The target is mycoredoxin from Actinomycetota.

Target sequence: MADAPPVTVYWRPGCGFCSSLFRSLERSELDFDRVDIWQDEDAAAFVRSVANGNETVPTVQVGDVALVNPTGRDVLAALAEAS

Starting minibinder sequence: HRMKVSEKKKEELFKALMDFHINYMKDNGFSDKEIKELREEVMDEDVKGEVDEVVELVEKLDEISEDEAKEIIMRNYGKQGEQMLEIGLRVLLQ

All structures and binding outcomes described here come from computational prediction, not from measurement.

## Variant 1: E50G+Y77F

E50G+Y77F has much lower predicted affinity than the starting design, which is the first baseline. In the baseline, binder Glu50 hydrogen-bonds to the backbone of target Gly16, while binder Tyr77 lies against target Cys15 and Phe17 and hydrogen-bonds to Arg12 and the Gly14 backbone. The substitutions remove the carboxylate and the hydroxyl that make these bonds. The variant cannot be placed reliably on the target, and the two effects cannot be separated.

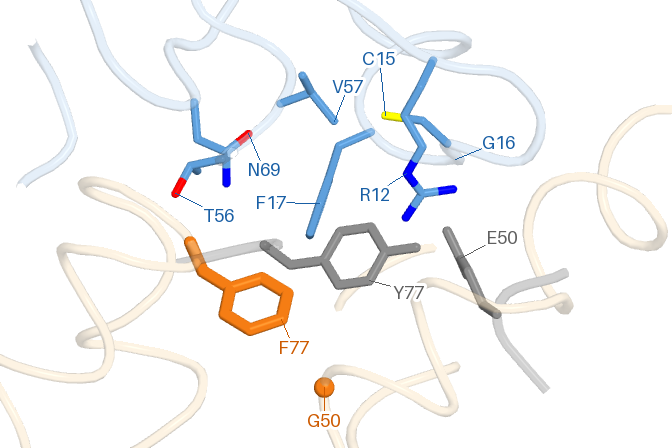
Y77F and E50G near target Arg12, Cys15, Gly16 and Phe17, with old side chains in gray, new ones in orange and target residues in blue. Throughout, dashed lines are the polar contacts of just the one model drawn; only those that persist from model to model count as bonds in the text.

## Variant 2: D46T+E53Y

With D46T+E53Y, predicted affinity is lower. Both substitutions remove an acid from binder helix 3: Asp46 rests on target Gly14, Cys15 and Gly16 and hydrogen-bonds to Ser19, and Glu53 forms a salt bridge with target Arg12. No dependable binding mode emerges, but tyrosine cannot keep the charge pair, and branched threonine may fit poorly so close to the target backbone.

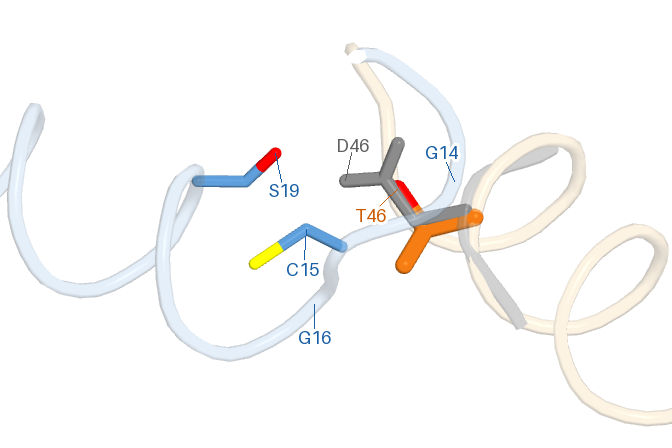
D46T near target Gly14, Cys15, Gly16 and Ser19, with the variant superposed on the baseline pose.

## Variant 3: E50M+N76Q

Predicted affinity is far lower for E50M+N76Q, and its placement is uncertain. Methionine has about the reach of binder Glu50 but is a poor hydrogen-bond partner for target Gly16. Binder Asn76 pairs with target Val57 backbone to backbone, so any effect of glutamine there is probably indirect. Loss of Glu50 is a plausible but untested cause.

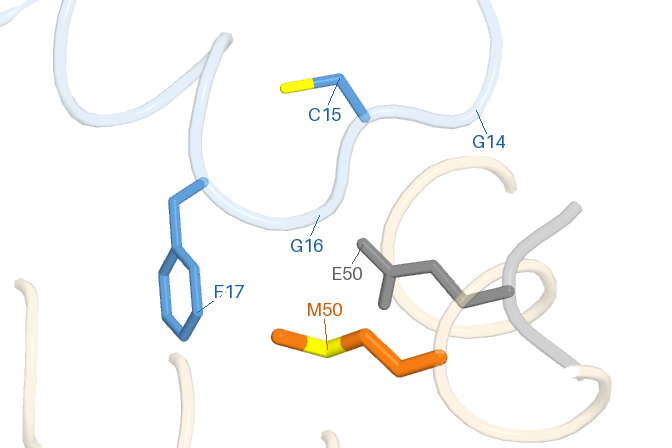
E50M beside target Gly14, Cys15, Gly16 and Phe17.

## Variant 4: F30Q+D46F

F30Q+D46F lowers predicted affinity and leaves the complex poorly defined. Phe30, in a binder loop, covers Ser20, Arg23 and Ser24 on a target helix, and glutamine offers less nonpolar surface for that role. At binder position 46, phenylalanine cannot hydrogen-bond to target Ser19 and may crowd the nearby backbone.

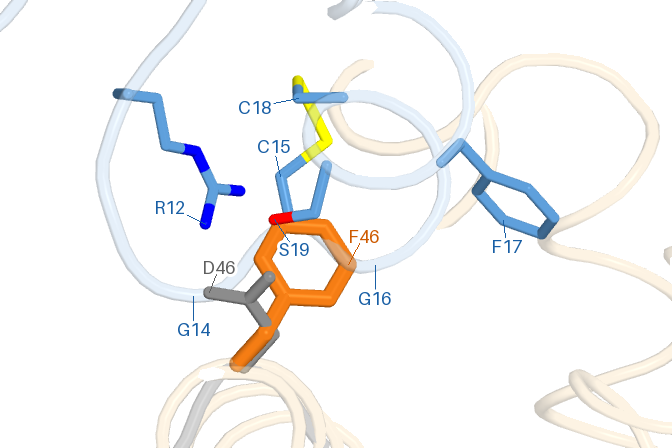
D46F near target Gly14, Cys15, Gly16 and Ser19, with the variant overlaid on the baseline pose.

## Variant 5: E50L+R75S

The E50L+R75S variant is lower in predicted affinity. Leucine cannot accept the hydrogen bond that binder Glu50 takes from target Gly16. Arg75, on binder helix 4, leans on target Asn54 and bonds to Thr56 through its own backbone; serine could keep that bond but probably not the packing. With no reliable model of the complex, these explanations remain inferences.

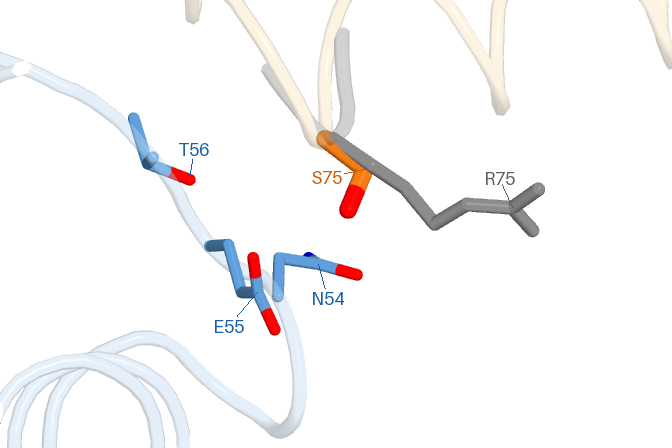
R75S near target Asn54, Glu55 and Thr56, with the variant placed on the baseline pose.

## Variant 6: D46H+R75Y

For D46H+R75Y, predicted affinity is much lower. Rings replace both the small binder acid beside target Gly14 to Gly16 and the flexible binder arginine beside target Asn54. Either ring may be hard to accommodate, although the variant's position is too uncertain to show a clash.

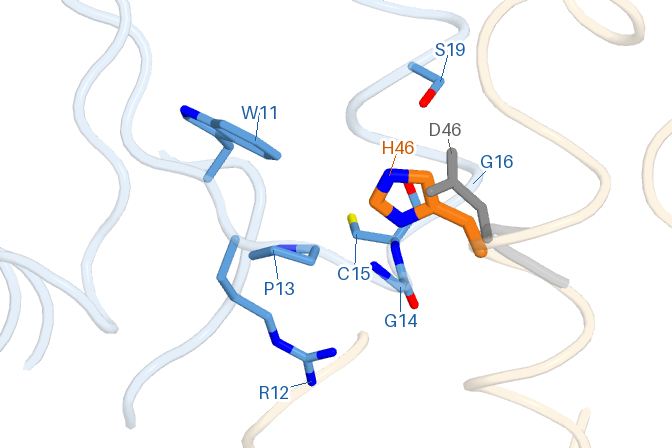
D46H near target Gly14, Cys15, Gly16 and Ser19, with the variant superposed on the baseline pose.

## Variant 7: Q80N

Q80N gives higher predicted affinity and becomes the baseline. On binder helix 5, Asn80 contacts target Phe17 and hydrogen-bonds to target Asn69, just as Gln80 does, so the contacts alone do not explain the gain. The shorter side chain may hold its amide in place with less freedom to lose on binding.

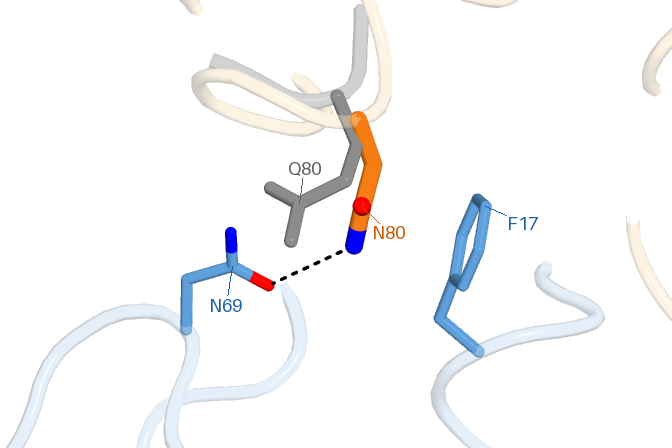
Q80N beside target Phe17 and Asn69.

## Variant 8: N28Q+N76G

Predicted affinity is higher with N28Q+N76G, and both substitutions are carried forward. Gln28, on binder helix 1, keeps the hydrogen bond from its backbone to target Arg27, adds one to target Arg73 and reaches target Thr71. Binder Gly76 preserves the backbone pairing with target Val57, which evidently needs no side chain. The gain could reflect the longer reach at position 28, greater backbone freedom at position 76, or both.

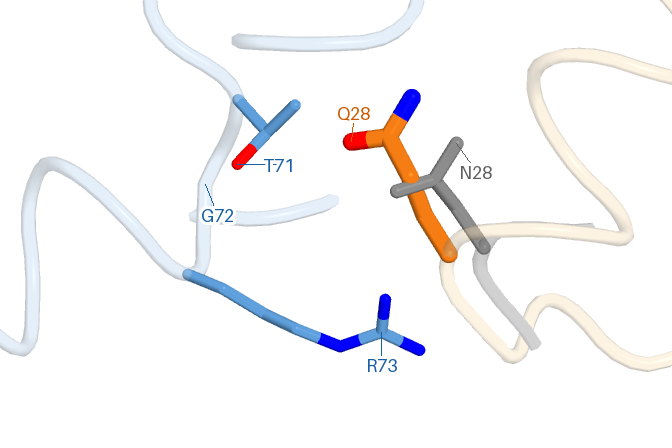
N28Q beside target Thr71, Gly72 and Arg73.

## Variant 9: F30M+Y77Q

Replacing two aromatic residues in F30M+Y77Q yields lower predicted affinity. Binder Met30 still touches target Ser20 and Arg23 but not Ser24 or Arg27, which Phe30 also covers in this baseline. Binder Gln77 retains only its backbone bond to target Asn69, giving up the packing on Cys15 and Phe17 and the bonds to Arg12 and Gly14. The backbone of binder Lys79 gains a bond to target Asn69, apparently too little to offset the missing rings.

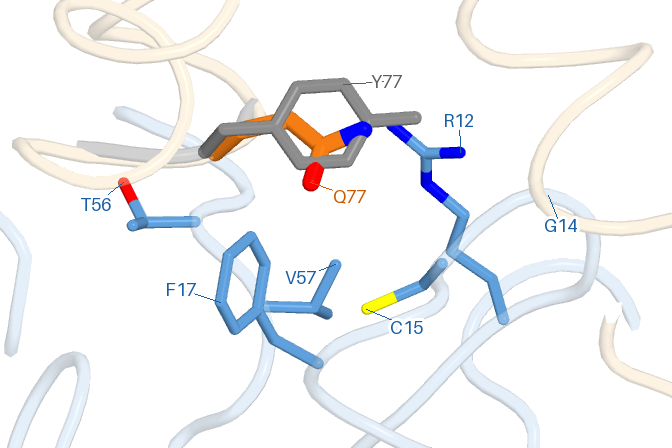
Y77Q near target Arg12, Gly14, Cys15 and Phe17.

## Variant 10: V42T+M43N

V42T+M43N is far lower in predicted affinity. Binder position 42 is peripheral, with valine grazing target Ser19 and threonine grazing Arg23. Binder Met43 sits on target Gly16, whereas the shorter, polar Asn43 makes no lasting contact. Other binder residues also disengage: Glu37 from target Arg23, Leu38 from Ser20 and Asp46 from Gly16. This suggests that the whole stretch is less well seated.

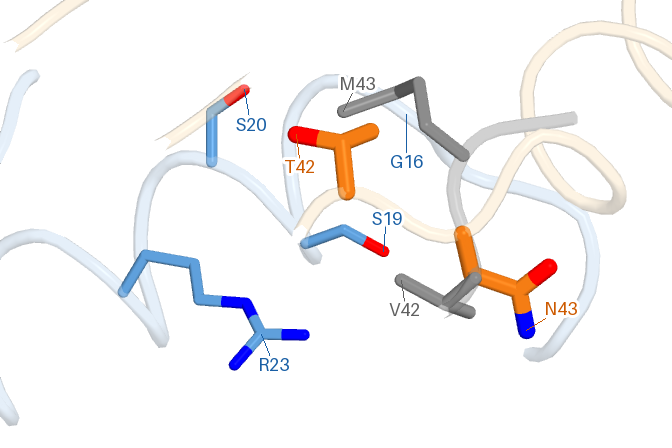
M43N and V42T near target Gly16, Ser19, Ser20 and Arg23.

## Variant 11: Q28H+Y77D

Q28H+Y77D makes predicted affinity much lower. Binder His28 stays against target Thr71 but loses the hydrogen bonds to Arg27 and Arg73. Binder Asp77 forms a salt bridge with target Arg12 in place of all the tyrosine's interactions, and binder Met84 leaves target Phe17. Neither the salt bridge nor a new backbone pairing of binder Arg75 with target Glu55 compensates. As with glutamine, the result is consistent with position 77 needing a ring.

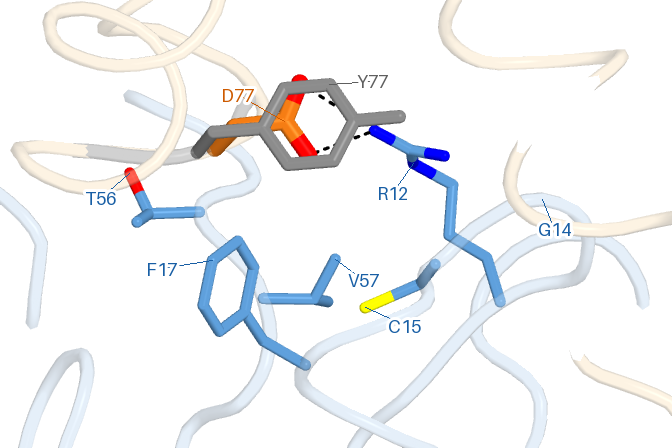
Y77D near target Arg12, Gly14, Cys15 and Phe17.

## Variant 12: D46Q

Predicted affinity is essentially unchanged by D46Q, and the baseline keeps Asp46. Binder Gln46 still rests on target Gly14, Cys15 and Gly16, and it trades the hydrogen bond to Ser19 for bonds to the backbone of Gly14 and Cys15. A negative charge therefore appears dispensable here. Together with the threonine, phenylalanine and histidine variants, this hints at a preference for a slender polar side chain.

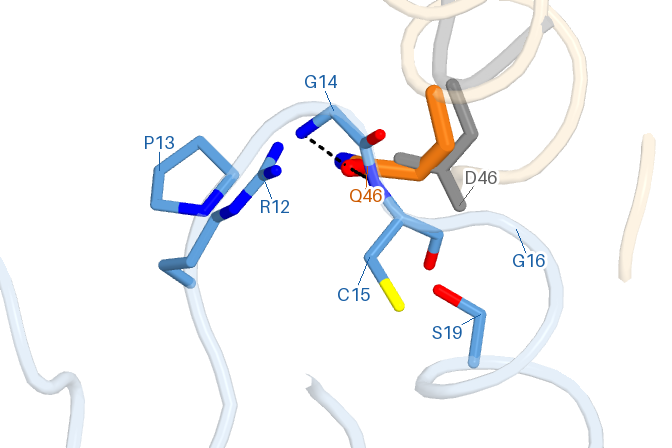
D46Q beside target Gly14, Cys15, Gly16 and Ser19.

## Variant 13: E53L+R75K

With E53L+R75K, predicted affinity is lower than in the baseline. Binder Lys75 reproduces the arginine's contacts with target Asn54 and Thr56, but binder Leu53 loses the salt bridge to target Arg12 and finds no other stable partner. Arg12 instead gains contacts with binder Gly76 and Tyr77. The missing charge pair is the likelier cause, though neither substitution is tested alone.

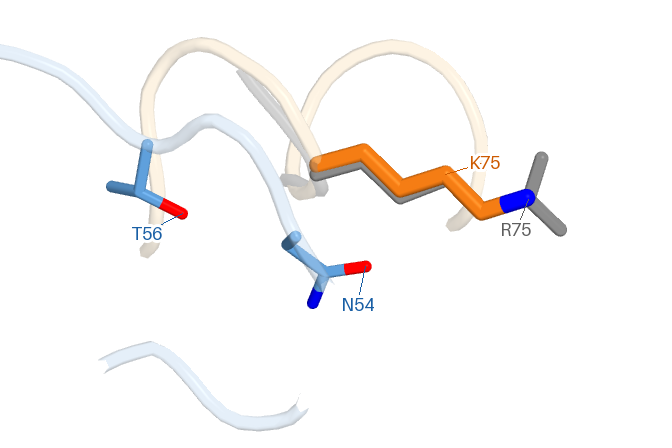
R75K beside target Asn54 and Thr56.

## Variant 14: D27E+E50K

A much lower predicted affinity follows from D27E+E50K. The backbone of binder Asp27 hydrogen-bonds to target Arg73, which Glu27 only brushes. Binder Lys50 lies against target Phe17 but cannot accept the hydrogen bond from Gly16. Binder Val42 gains contact with target Gly14, while binder Phe20 comes away from target Phe17, and binder His21 and Met43 from Gly16. Target Gly16 begins a helix, where exposed backbone NH groups generally favor an acid, which may explain why glycine, methionine, leucine and lysine at position 50 all accompany losses.

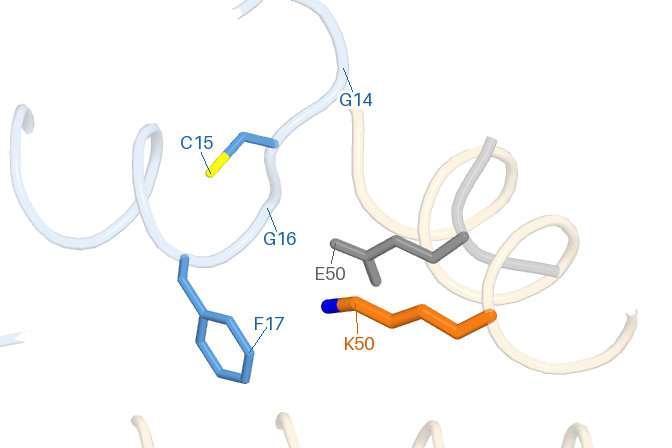
E50K beside target Gly14, Cys15, Gly16 and Phe17.

## Variant 15: H21W+D46T

H21W+D46T has far lower predicted affinity and no well-defined binding mode. His21, on binder helix 1, fits against target Gly16 and Phe17, where tryptophan may be too large. Threonine at binder position 46 again accompanies a loss, so the tryptophan cannot be singled out.

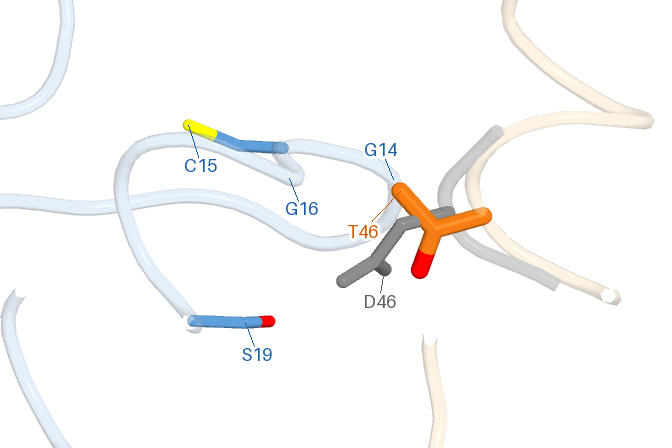
D46T near target Gly14, Cys15, Gly16 and Ser19.

## Variant 16: L38Q+M84I

Predicted affinity is lower for L38Q+M84I. Leu38, on binder helix 2, sits against target Ser19, Ser20 and Arg23; Gln38 adds hydrogen bonds to Arg23 and the Ser19 backbone but leaves Ser20. Binder Ile84 touches target Phe17 as the methionine does. Binder Tyr24 replaces Met25 against target Ser20, and binder Gln28 and Met43 lose target Thr71 and Gly16, respectively. The new polar bonds seem not to repay the disturbed packing.

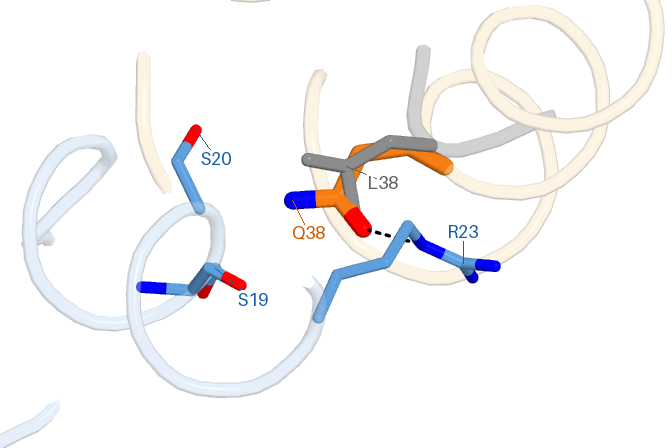
L38Q beside target Ser19, Ser20 and Arg23.

## Variant 17: G49M+Y77F

G49M+Y77F is higher in predicted affinity, and both substitutions are kept. Gly49, on binder helix 3, has no persistent target contact, whereas Met49 extends onto target Pro13, Gly14 and Trp38, where the proline and indole rings suit a flexible nonpolar side chain. Binder Phe77 gives up the hydroxyl's bonds and the contact with target Phe17, but packs against Arg12, Cys15 and Val57 and keeps its backbone bond to Asn69. The new methionine contacts are a plausible, though not isolated, source of the gain. Y77F is also present in variant 1, so that loss more likely stems from E50G, although the baselines differ.

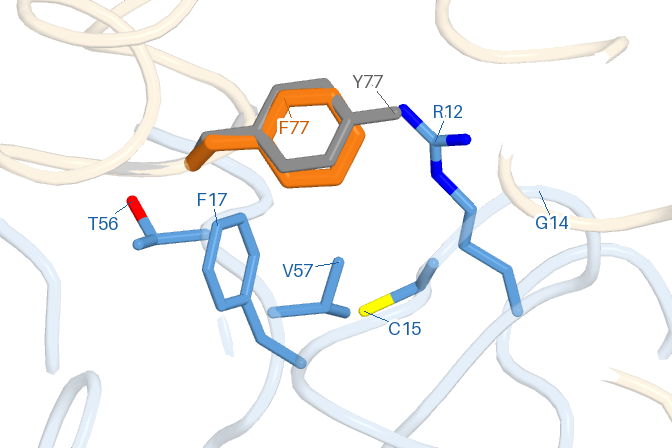
Y77F near target Arg12, Cys15, Phe17 and Val57.

## Final design and target preferences

The best design is variant 17, which carries N28Q+G49M+N76G+Y77F+Q80N. Its interface is modelled with confidence, and its predicted affinity is far higher than that of the starting design.

Final sequence: HRMKVSEKKKEELFKALMDFHINYMKDQGFSDKEIKELREEVMDEDVKMEVDEVVELVEKLDEISEDEAKEIIMRGFGKNGEQMLEIGLRVLLQ

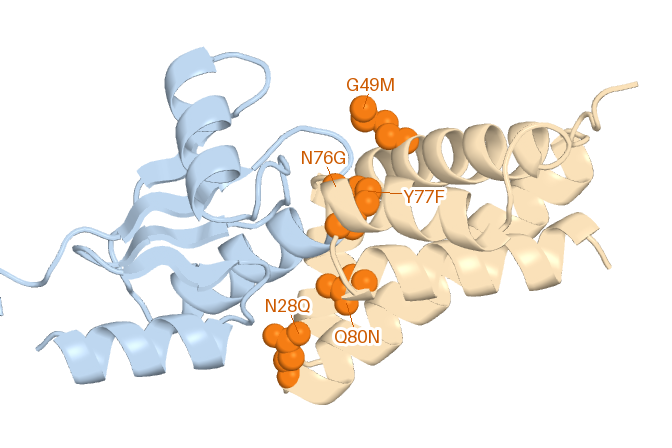
The final complex, with the target in pale blue, the binder in pale orange and side chains that differ from the start as orange spheres.

The predictions favor a binder that encloses target Gly16 and Phe17 with closely fitting side chains, here Phe20, His21, Tyr24, Met43 and Met84. They also favor an aromatic ring at binder position 77 against target Cys15, and a methionine at position 49 reaching target Pro13 and Trp38. Along the target helix, binder Phe30 and Leu38 supply nonpolar cover around Ser20.

Among polar binder residues, the predictions favor Glu50 at the backbone of target Gly16, Glu53 opposite target Arg12, and aspartate or glutamine at position 46. Binder Glu34, Glu37 and Glu41 pair with target Arg27 and Arg23, although they are never varied. Asparagine is preferred to glutamine at binder position 80, and Gln28 is favored together with Gly76. Binder positions 75 to 77 hold target Thr56, Val57 and Asn69 through backbone hydrogen bonds.

The predictions argue against removing the acids at binder positions 50 and 53, placing rings or threonine at 46, enlarging His21, and putting polar side chains at 30, 38, 43 or 77. Most of this evidence comes from paired substitutions, so the preference at any one position remains provisional.